Scientist: The site's most distinctive residue is an aspartate, set on a strand among aromatic neighbours. It belongs to a surface-adhesin protein E-like domain-containing protein from Cyanophyceae, our target: MLKRLTVVGITVVASALTIPAPAQAEVNLAYVDTNEDGINYYIDLDSITRSGDYVEYIQSANDQTQSWFTVDVMRGNCATGAMQFQLGREYNADGTQTSAYDTPGEITIVPLGSVGETMLNTACNN

The starting binder is a nanobody: QVQLVESGGGSVQAGGSLRLSCAASGSTKDINRMGWFRQAPGKEREGVAALRFGKDSTYYADSVKGRFTVSLDNAKNTVYLQMNSLKPEDTALYYCAASEGRRDFGWFFFNFRYWGQGTQVTVSA

Co-folded model of the target and the binder:
């Protein structure tokens, strides 16, 4: 069961933890940007941790109909613009997990003007 | 279980053209996006161009807009990168990447699950 407790109205269920929906921590997702395919991107501002030039944070995405959502851990370099996906989960709107990604992705430089740049700048300035 | 094989790299004079190809094989039924990345010596890997299958949605890095075109032959599961007006700064190892799933983080900071081994492009002044 998902709890409807967010600043942007999105419900997030942590699939890597067997946390019951009533016991889950409230996730405060802030809208950041929407890509050209209409995918909305959010950041959990309370998840942002910084060590030197590096930042880690939790991000989420959904479509315009909110039929699915993601919860992903990202690591970025505020000096170079490099980004790396760490792990993530994908869910249907009812909270049923549909995918899990447990292997970090390749490190790559986010393109200027991309959603990735906006996400990294948001994480780096908070 | 998805294999990506790049071809078409080589050496060319500045102002020249090359066409890269990337053929996907194996368990490709759920692949819904493909793209091209590049890495020059001493630099981080960067996104160059990408597309989503079945959508009019393409992305280009600013440094290649107007010069490079990404395209897909869906029947052959093959993505192409047409590179025109090449510059010495385009010299790099070019990688094809592919992924499945609903995730779309702006094309170039997501985990592309599958990667090719790369094809070298060298542009002489």

Numbering runs sequentially along each chain, not by an antibody scheme. How do they meet?

Colleague: Every structure and outcome here is a prediction, not an experimental finding. The binder's CDR3 loop dominates: Arg103 forms a salt bridge with that target aspartate, Asp72, while Arg102 lies against target Trp68 and Glu90, and Phe105 against target Tyr41, Asp72 and Phe85. Arg52 in CDR2 pairs with target Asp37, and framework Arg45 with target Glu106.

Scientist: Suppose K55T and N111F were present. Would this be a poorer binder?

Colleague: No, it is predicted to be about as good. CDR2 position 55 only grazes target Asp37 either way. In CDR3, Phe111 keeps the asparagine's contact with target Phe85 and adds Tyr101, but hydrogen bonds to target Tyr41 and Arg89 disappear elsewhere, perhaps offsetting that. The starting design remains the incumbent, the best so far, on which mutants are built.

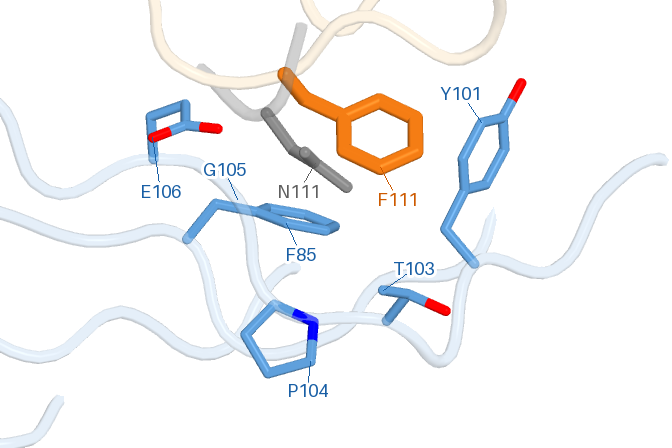
N111F near target Phe85 and Tyr101, with the old side chain gray, the new one orange and target residues blue. Each close-up shows one of several predicted models, with close polar atoms joined by dashes; the description keeps to bonds found in a majority of the models.

Scientist: If R52S, E100L, D104I and F109L were made, would binding suffer?

Colleague: Yes, predicted binding suffers, and no reliable pose emerges. Serine cannot reproduce binder Arg52's salt bridge to target Asp37, nor isoleucine the hydrogen bond from binder Asp104 to target Asn35. Those losses may matter, though the lightly contacting CDR3 positions 100 and 109 change too.

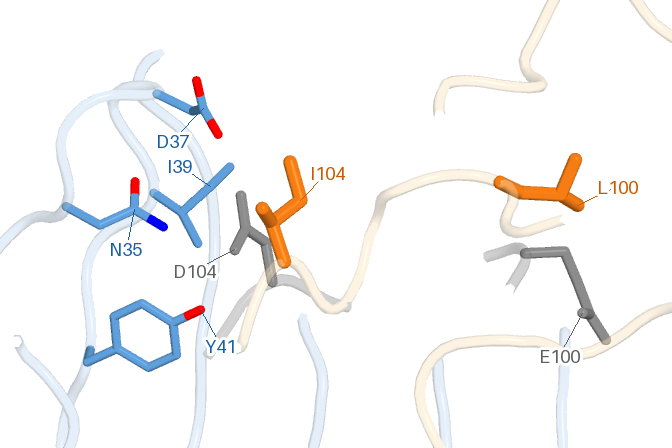
D104I and E100L, with target Asn35, Asp37 and Tyr41.

Scientist: What happens in the mutant with R52N, S57G, E100D and F109W?

Colleague: Predicted binding goes down. Binder Arg52 and Ser57 hold target Asp37 in the incumbent, so replacing them plausibly loosens CDR2. With the mutant's placement uncertain, I cannot separate that from the shorter acid at 100 or the bulkier ring at 109.

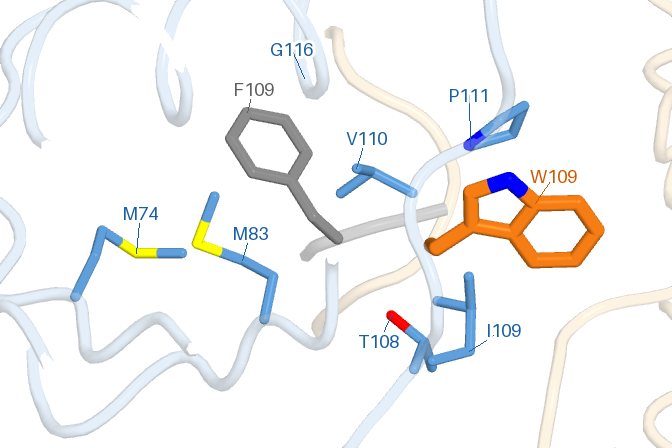
F109W, with target Met74, Met83 and Thr108.

Scientist: Suppose G101S and N111F were present. Would it bind more poorly?

Colleague: No, computed binding is about the same. CDR3 position 101 merely brushes target Glu90 and Tyr101 as glycine or serine, and 111 still rests on target Phe85. Binder Arg103 gains packing against target Glu90, while binder Gly106 loses its backbone hydrogen bond to target Tyr41. The incumbent stays.

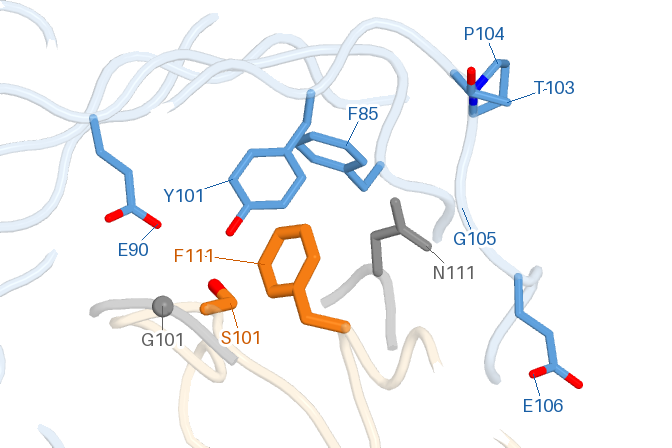
N111F and G101S, with target Phe85, Glu90 and Tyr101.

Scientist: If R102H, R103K, F108D and N111F were made, would binding suffer?

Colleague: No, predicted binding improves greatly, and this CDR3 mutant becomes the incumbent. Binder Phe108 has no stable partner, whereas Asp108 hydrogen-bonds to target Asn35 and Tyr41, lies against Val115, and makes backbone hydrogen bonds with Ser114 and Gly116. A small hydrogen-bond acceptor seems suited to this polar spot beside a helix.

Binder His102 retains the arginine's contacts, Lys103 keeps the bridge to target Asp72, and Phe111 meets target Phe85 and Tyr101. The pose shifts, bringing the framework against target Ala82 and Thr108. Binder Ser57 and Asp104 lose hydrogen bonds, but Asp104 also escapes the like charge of target Asp37. Asp108 is a tempting explanation, though no mutation is isolated.

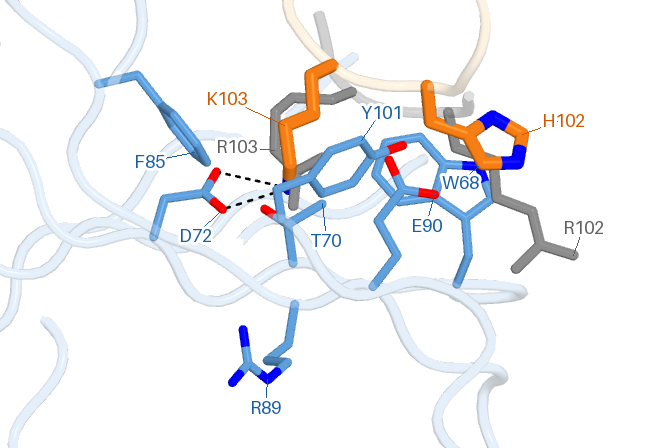
R103K and R102H, with target Trp68, Asp72 and Glu90.

Scientist: What happens with K103T, D108Q, F110Y and F111L?

Colleague: Binding is expected to drop sharply, with no dependable pose. Threonine lacks the charge to pair with target Asp72, and glutamine may be too long for binder Asp108's hydrogen bonds. The rings contacting target Pro111, Phe85 and Tyr101 also change, so several causes are possible.

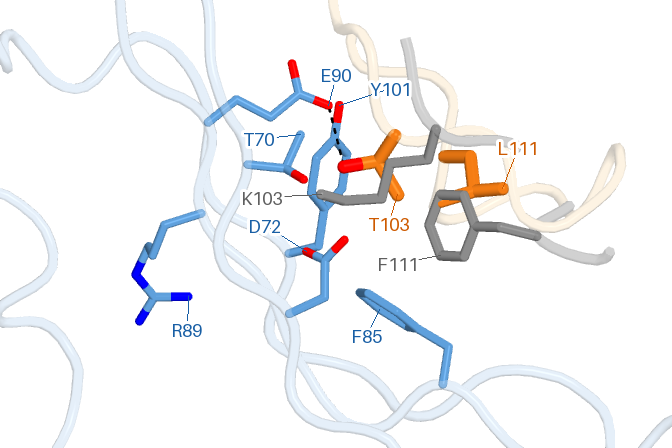
K103T and F111L, with target Asp72, Phe85 and Tyr101.

Scientist: Suppose the incumbent carried K55T and F109E. Would it be a poorer binder?

Colleague: Yes, a far poorer one in the prediction, which cannot settle its position. In the incumbent, Lys55 has no lasting contact, but Phe109 sits against target Tyr41, Met74 and Met83. Putting a carboxylate on that greasy patch probably costs packing and strips water from a charge.

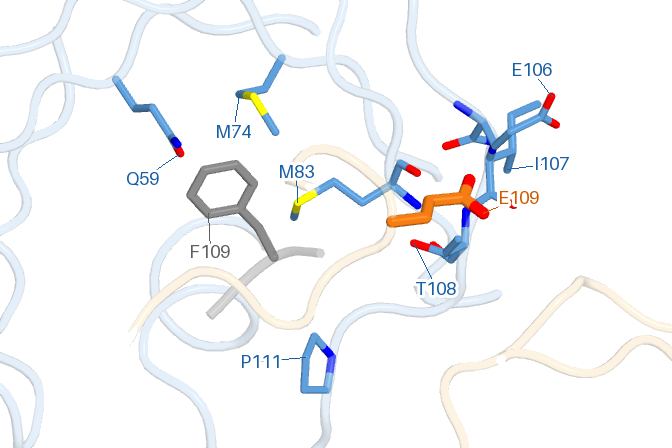
F109E laid onto the earlier design's pose, with target Gln59, Met74 and Met83.

Scientist: If D56G and F110I were made, would binding suffer?

Colleague: Yes, modelled binding weakens. CDR2 position 56 has no consistent partner before or after. Binder Phe110 rests on target Pro111, whereas isoleucine only skims it and Thr108, and binder Phe105 loses target Trp68. Flat rings stack well on proline, which may explain it, though glycine could also loosen CDR2.

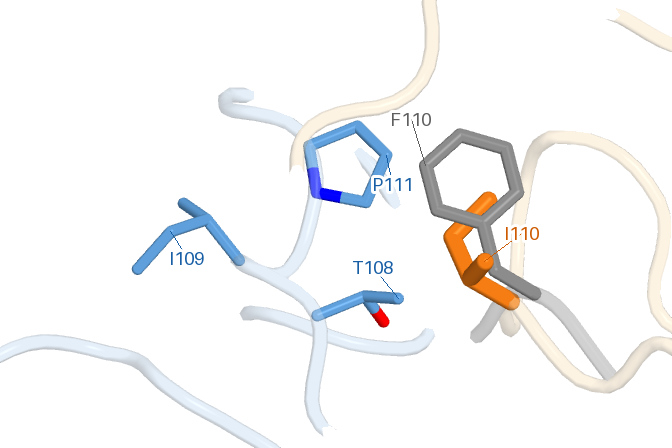
F110I, with target Thr108, Ile109 and Pro111.

Scientist: What happens in the mutant with K103R and R113K?

Colleague: Predicted binding falls steeply, and no clear pose remains. In the incumbent, Lys103 bridges to target Asp72, and Arg113, late in CDR3, leans on target Tyr101. Both mutations preserve charge, and Arg103 makes that same bridge in the starting design, so the contacts don't explain this.

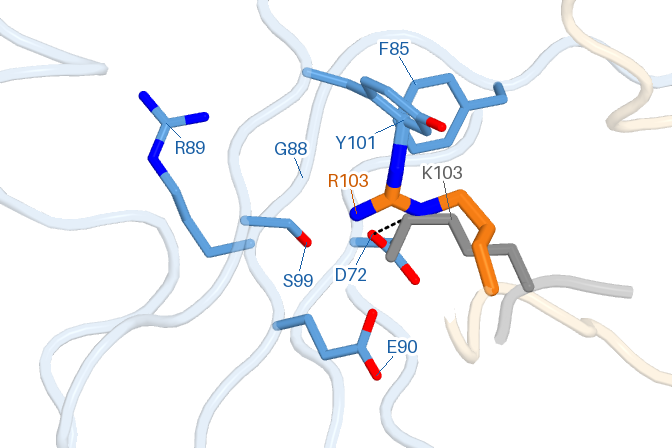
K103R, with target Asp72, Phe85 and Glu90.

Scientist: Suppose G101S, D108Q, F110P and R113K were present. Would binding be poorer?

Colleague: Yes, it is computed to be much poorer, with the placement unresolved. Glutamine could disrupt binder Asp108's bonds to target Asn35 and Tyr41, while proline removes the ring facing target Pro111 and constrains the CDR3 backbone. The other mutations may contribute as well.

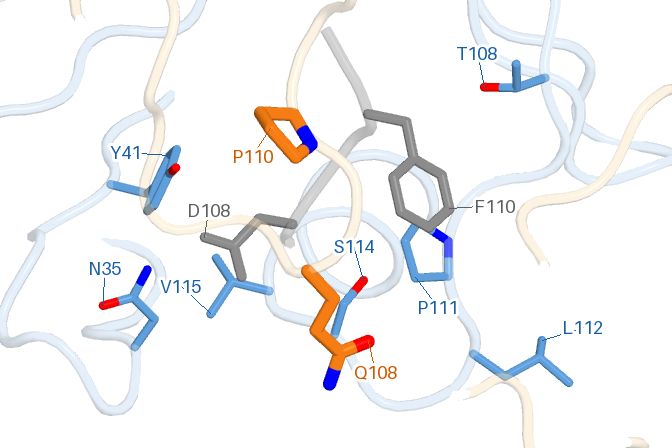
D108Q and F110P laid onto the earlier design's pose, with target Asn35, Tyr41 and Pro111.

Scientist: If K103M and W107E were made, would binding suffer?

Colleague: Yes, severely, according to the prediction, which offers no trustworthy pose. Methionine approximates lysine's shape but cannot form its salt bridge with target Asp72. Binder Trp107 only grazes target Pro111 and Ser114, yet it might support the loop's shape in a way glutamate cannot.

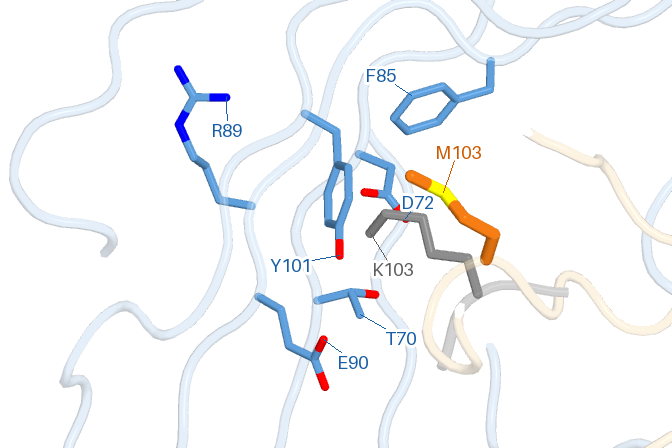
K103M, with target Asp72, Phe85 and Tyr101.

Scientist: What happens to binding with G106H and D108N?

Colleague: It is predicted to go down a long way. The pose shifts, binder His106 meets target Glu36, and Asn108 holds none of the aspartate's contacts. Framework packing on target Ala82, Thr108 and Ile109 is lost, and binder Asp104 again approaches target Asp37. Position 108 may need its charge, or the bulk replacing glycine may displace the loop.

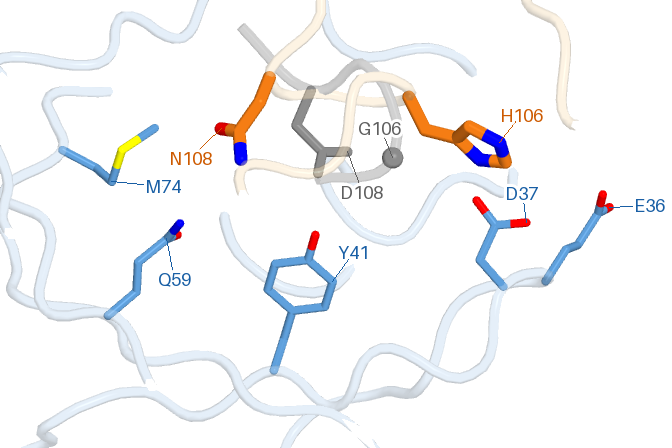
D108N and G106H, with the old binder laid onto the new pose beside target Glu36, Asp37 and Tyr41.

Scientist: Suppose H102D, K103I, F109Q and F111D were present. Would that make a poorer binder?

Colleague: Yes, a far poorer one is expected, and its pose is undetermined. The mutant removes the positive partner of target Asp72 and puts an acid where binder His102 meets target Glu90. It also trades packed rings for polar groups. Any of these could hurt on an acidic, aromatic surface.

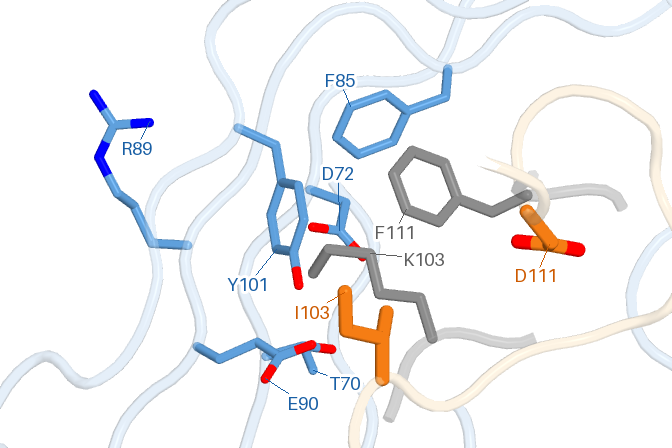
K103I and F111D laid onto the earlier design's pose, with target Asp72, Phe85 and Tyr101.

Scientist: If H102F and D108Q were made, would binding suffer?

Colleague: Yes, computed binding suffers badly, leaving no convincing arrangement. Phenylalanine keeps a ring for target Trp68 but lacks histidine's polarity beside Glu90. Glutamine lengthens and neutralizes binder position 108. Every mutant replacing Asp108 fares far worse, which implicates it, although each carries other mutations.

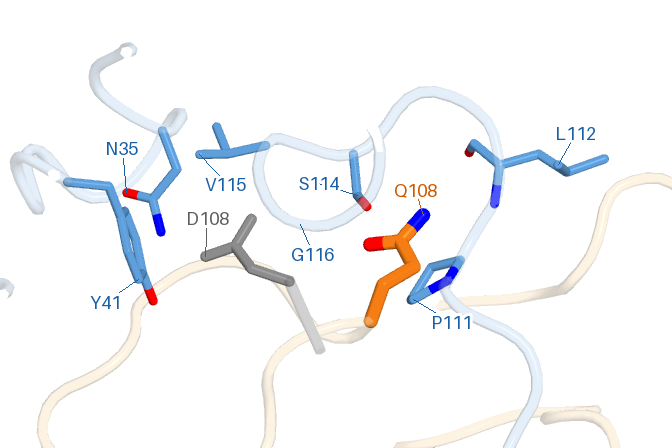
D108Q laid onto the earlier design's pose, with target Asn35, Tyr41 and Ser114.

Scientist: What happens in the mutant with K55T and H102R?

Colleague: Predicted binding goes up, making this the incumbent. Binder position 102 leaves target Trp68 and Glu90 and, as arginine, bridges to Asp72 and lies against Tyr101. Binder Lys103 gives up target Asp72 and Phe85 for Trp68, while binder Asp104 gains a backbone hydrogen bond to target Tyr41 and packing on Ala61. Position 55 still has no regular partner, so an extra cation near the target's acids is the likelier explanation, though it isn't tested alone.

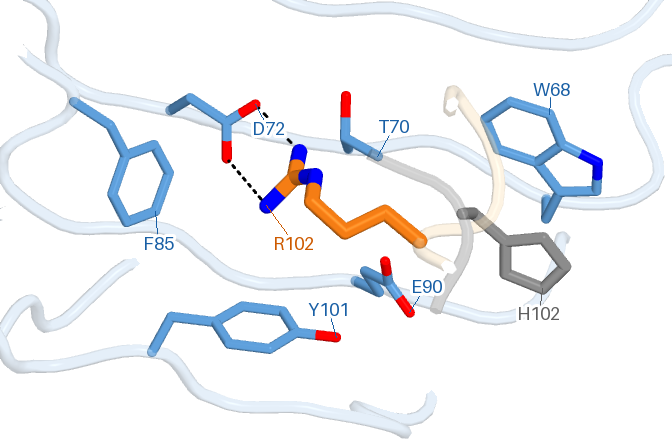
H102R, with target Trp68, Asp72, Glu90 and Tyr101.

Scientist: Suppose Y59I, F109N, F110Q and R113K were present. Would it bind more poorly?

Colleague: Yes, far more poorly as modelled, and in a different pose. Binder Asn109 loses the ring's contacts with target Tyr41, Gln59, Met74 and Met83. Binder Gln110 leaves target Pro111 for Tyr101 and Thr103, and CDR2 position 59 loses its faint touch on that proline. Binder position 113 stays unengaged. Losing the adjacent phenylalanines plausibly removes a hydrophobic anchor.

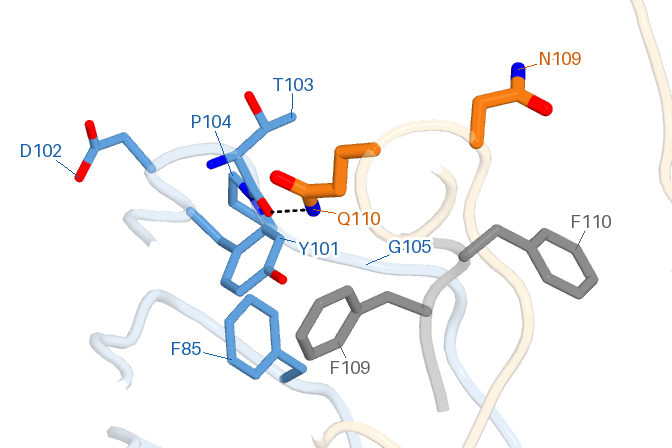
F110Q and F109N, with the old binder laid onto the new pose beside target Phe85, Tyr101 and Thr103.

Scientist: Which design is best overall?

Colleague: The incumbent with K55T, R103K, F108D and N111F, position 102 having returned to arginine. It is predicted to bind far better than the start, with a confidently modelled interface: QVQLVESGGGSVQAGGSLRLSCAASGSTKDINRMGWFRQAPGKEREGVAALRFGTDSTYYADSVKGRFTVSLDNAKNTVYLQMNSLKPEDTALYYCAASEGRKDFGWDFFFFRYWGQGTQVTVSA

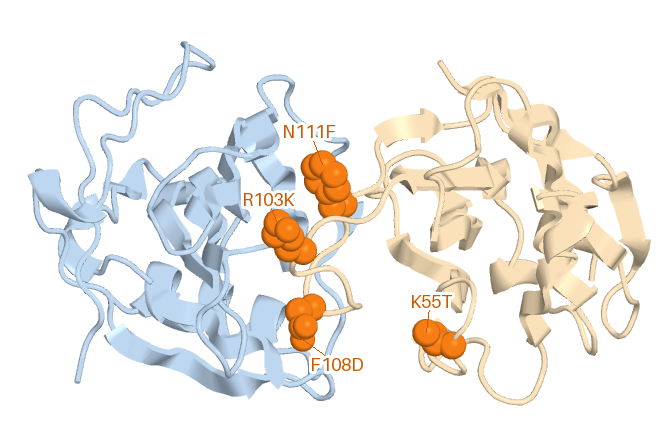
The final complex, with the target pale blue, the binder pale orange and side chains differing from the start as orange spheres.

Scientist: So what does this target want from a binder?

Colleague: The predictions favor a CDR3 that gives target Asp72 a positive partner, best achieved here by Arg102 with Lys103 alongside. They favor aspartate at binder position 108, by target Asn35 and Ser114 through Gly116. They also favor phenylalanines at 109 for target Tyr41, Met74 and Met83, and at 110 for target Pro111. Binder Phe111 fits target Phe85 and Tyr101, though it shows no benefit of its own. Around this core, binder Arg52 and Arg45 pair with target Asp37 and Glu106.

Since the mutations come in groups, the warnings are inferences. The predictions disfavor removing the binder's charges at 52 or 103, replacing Asp108 even with an amide, and exchanging the rings at 109 and 110 for polar or aliphatic side chains.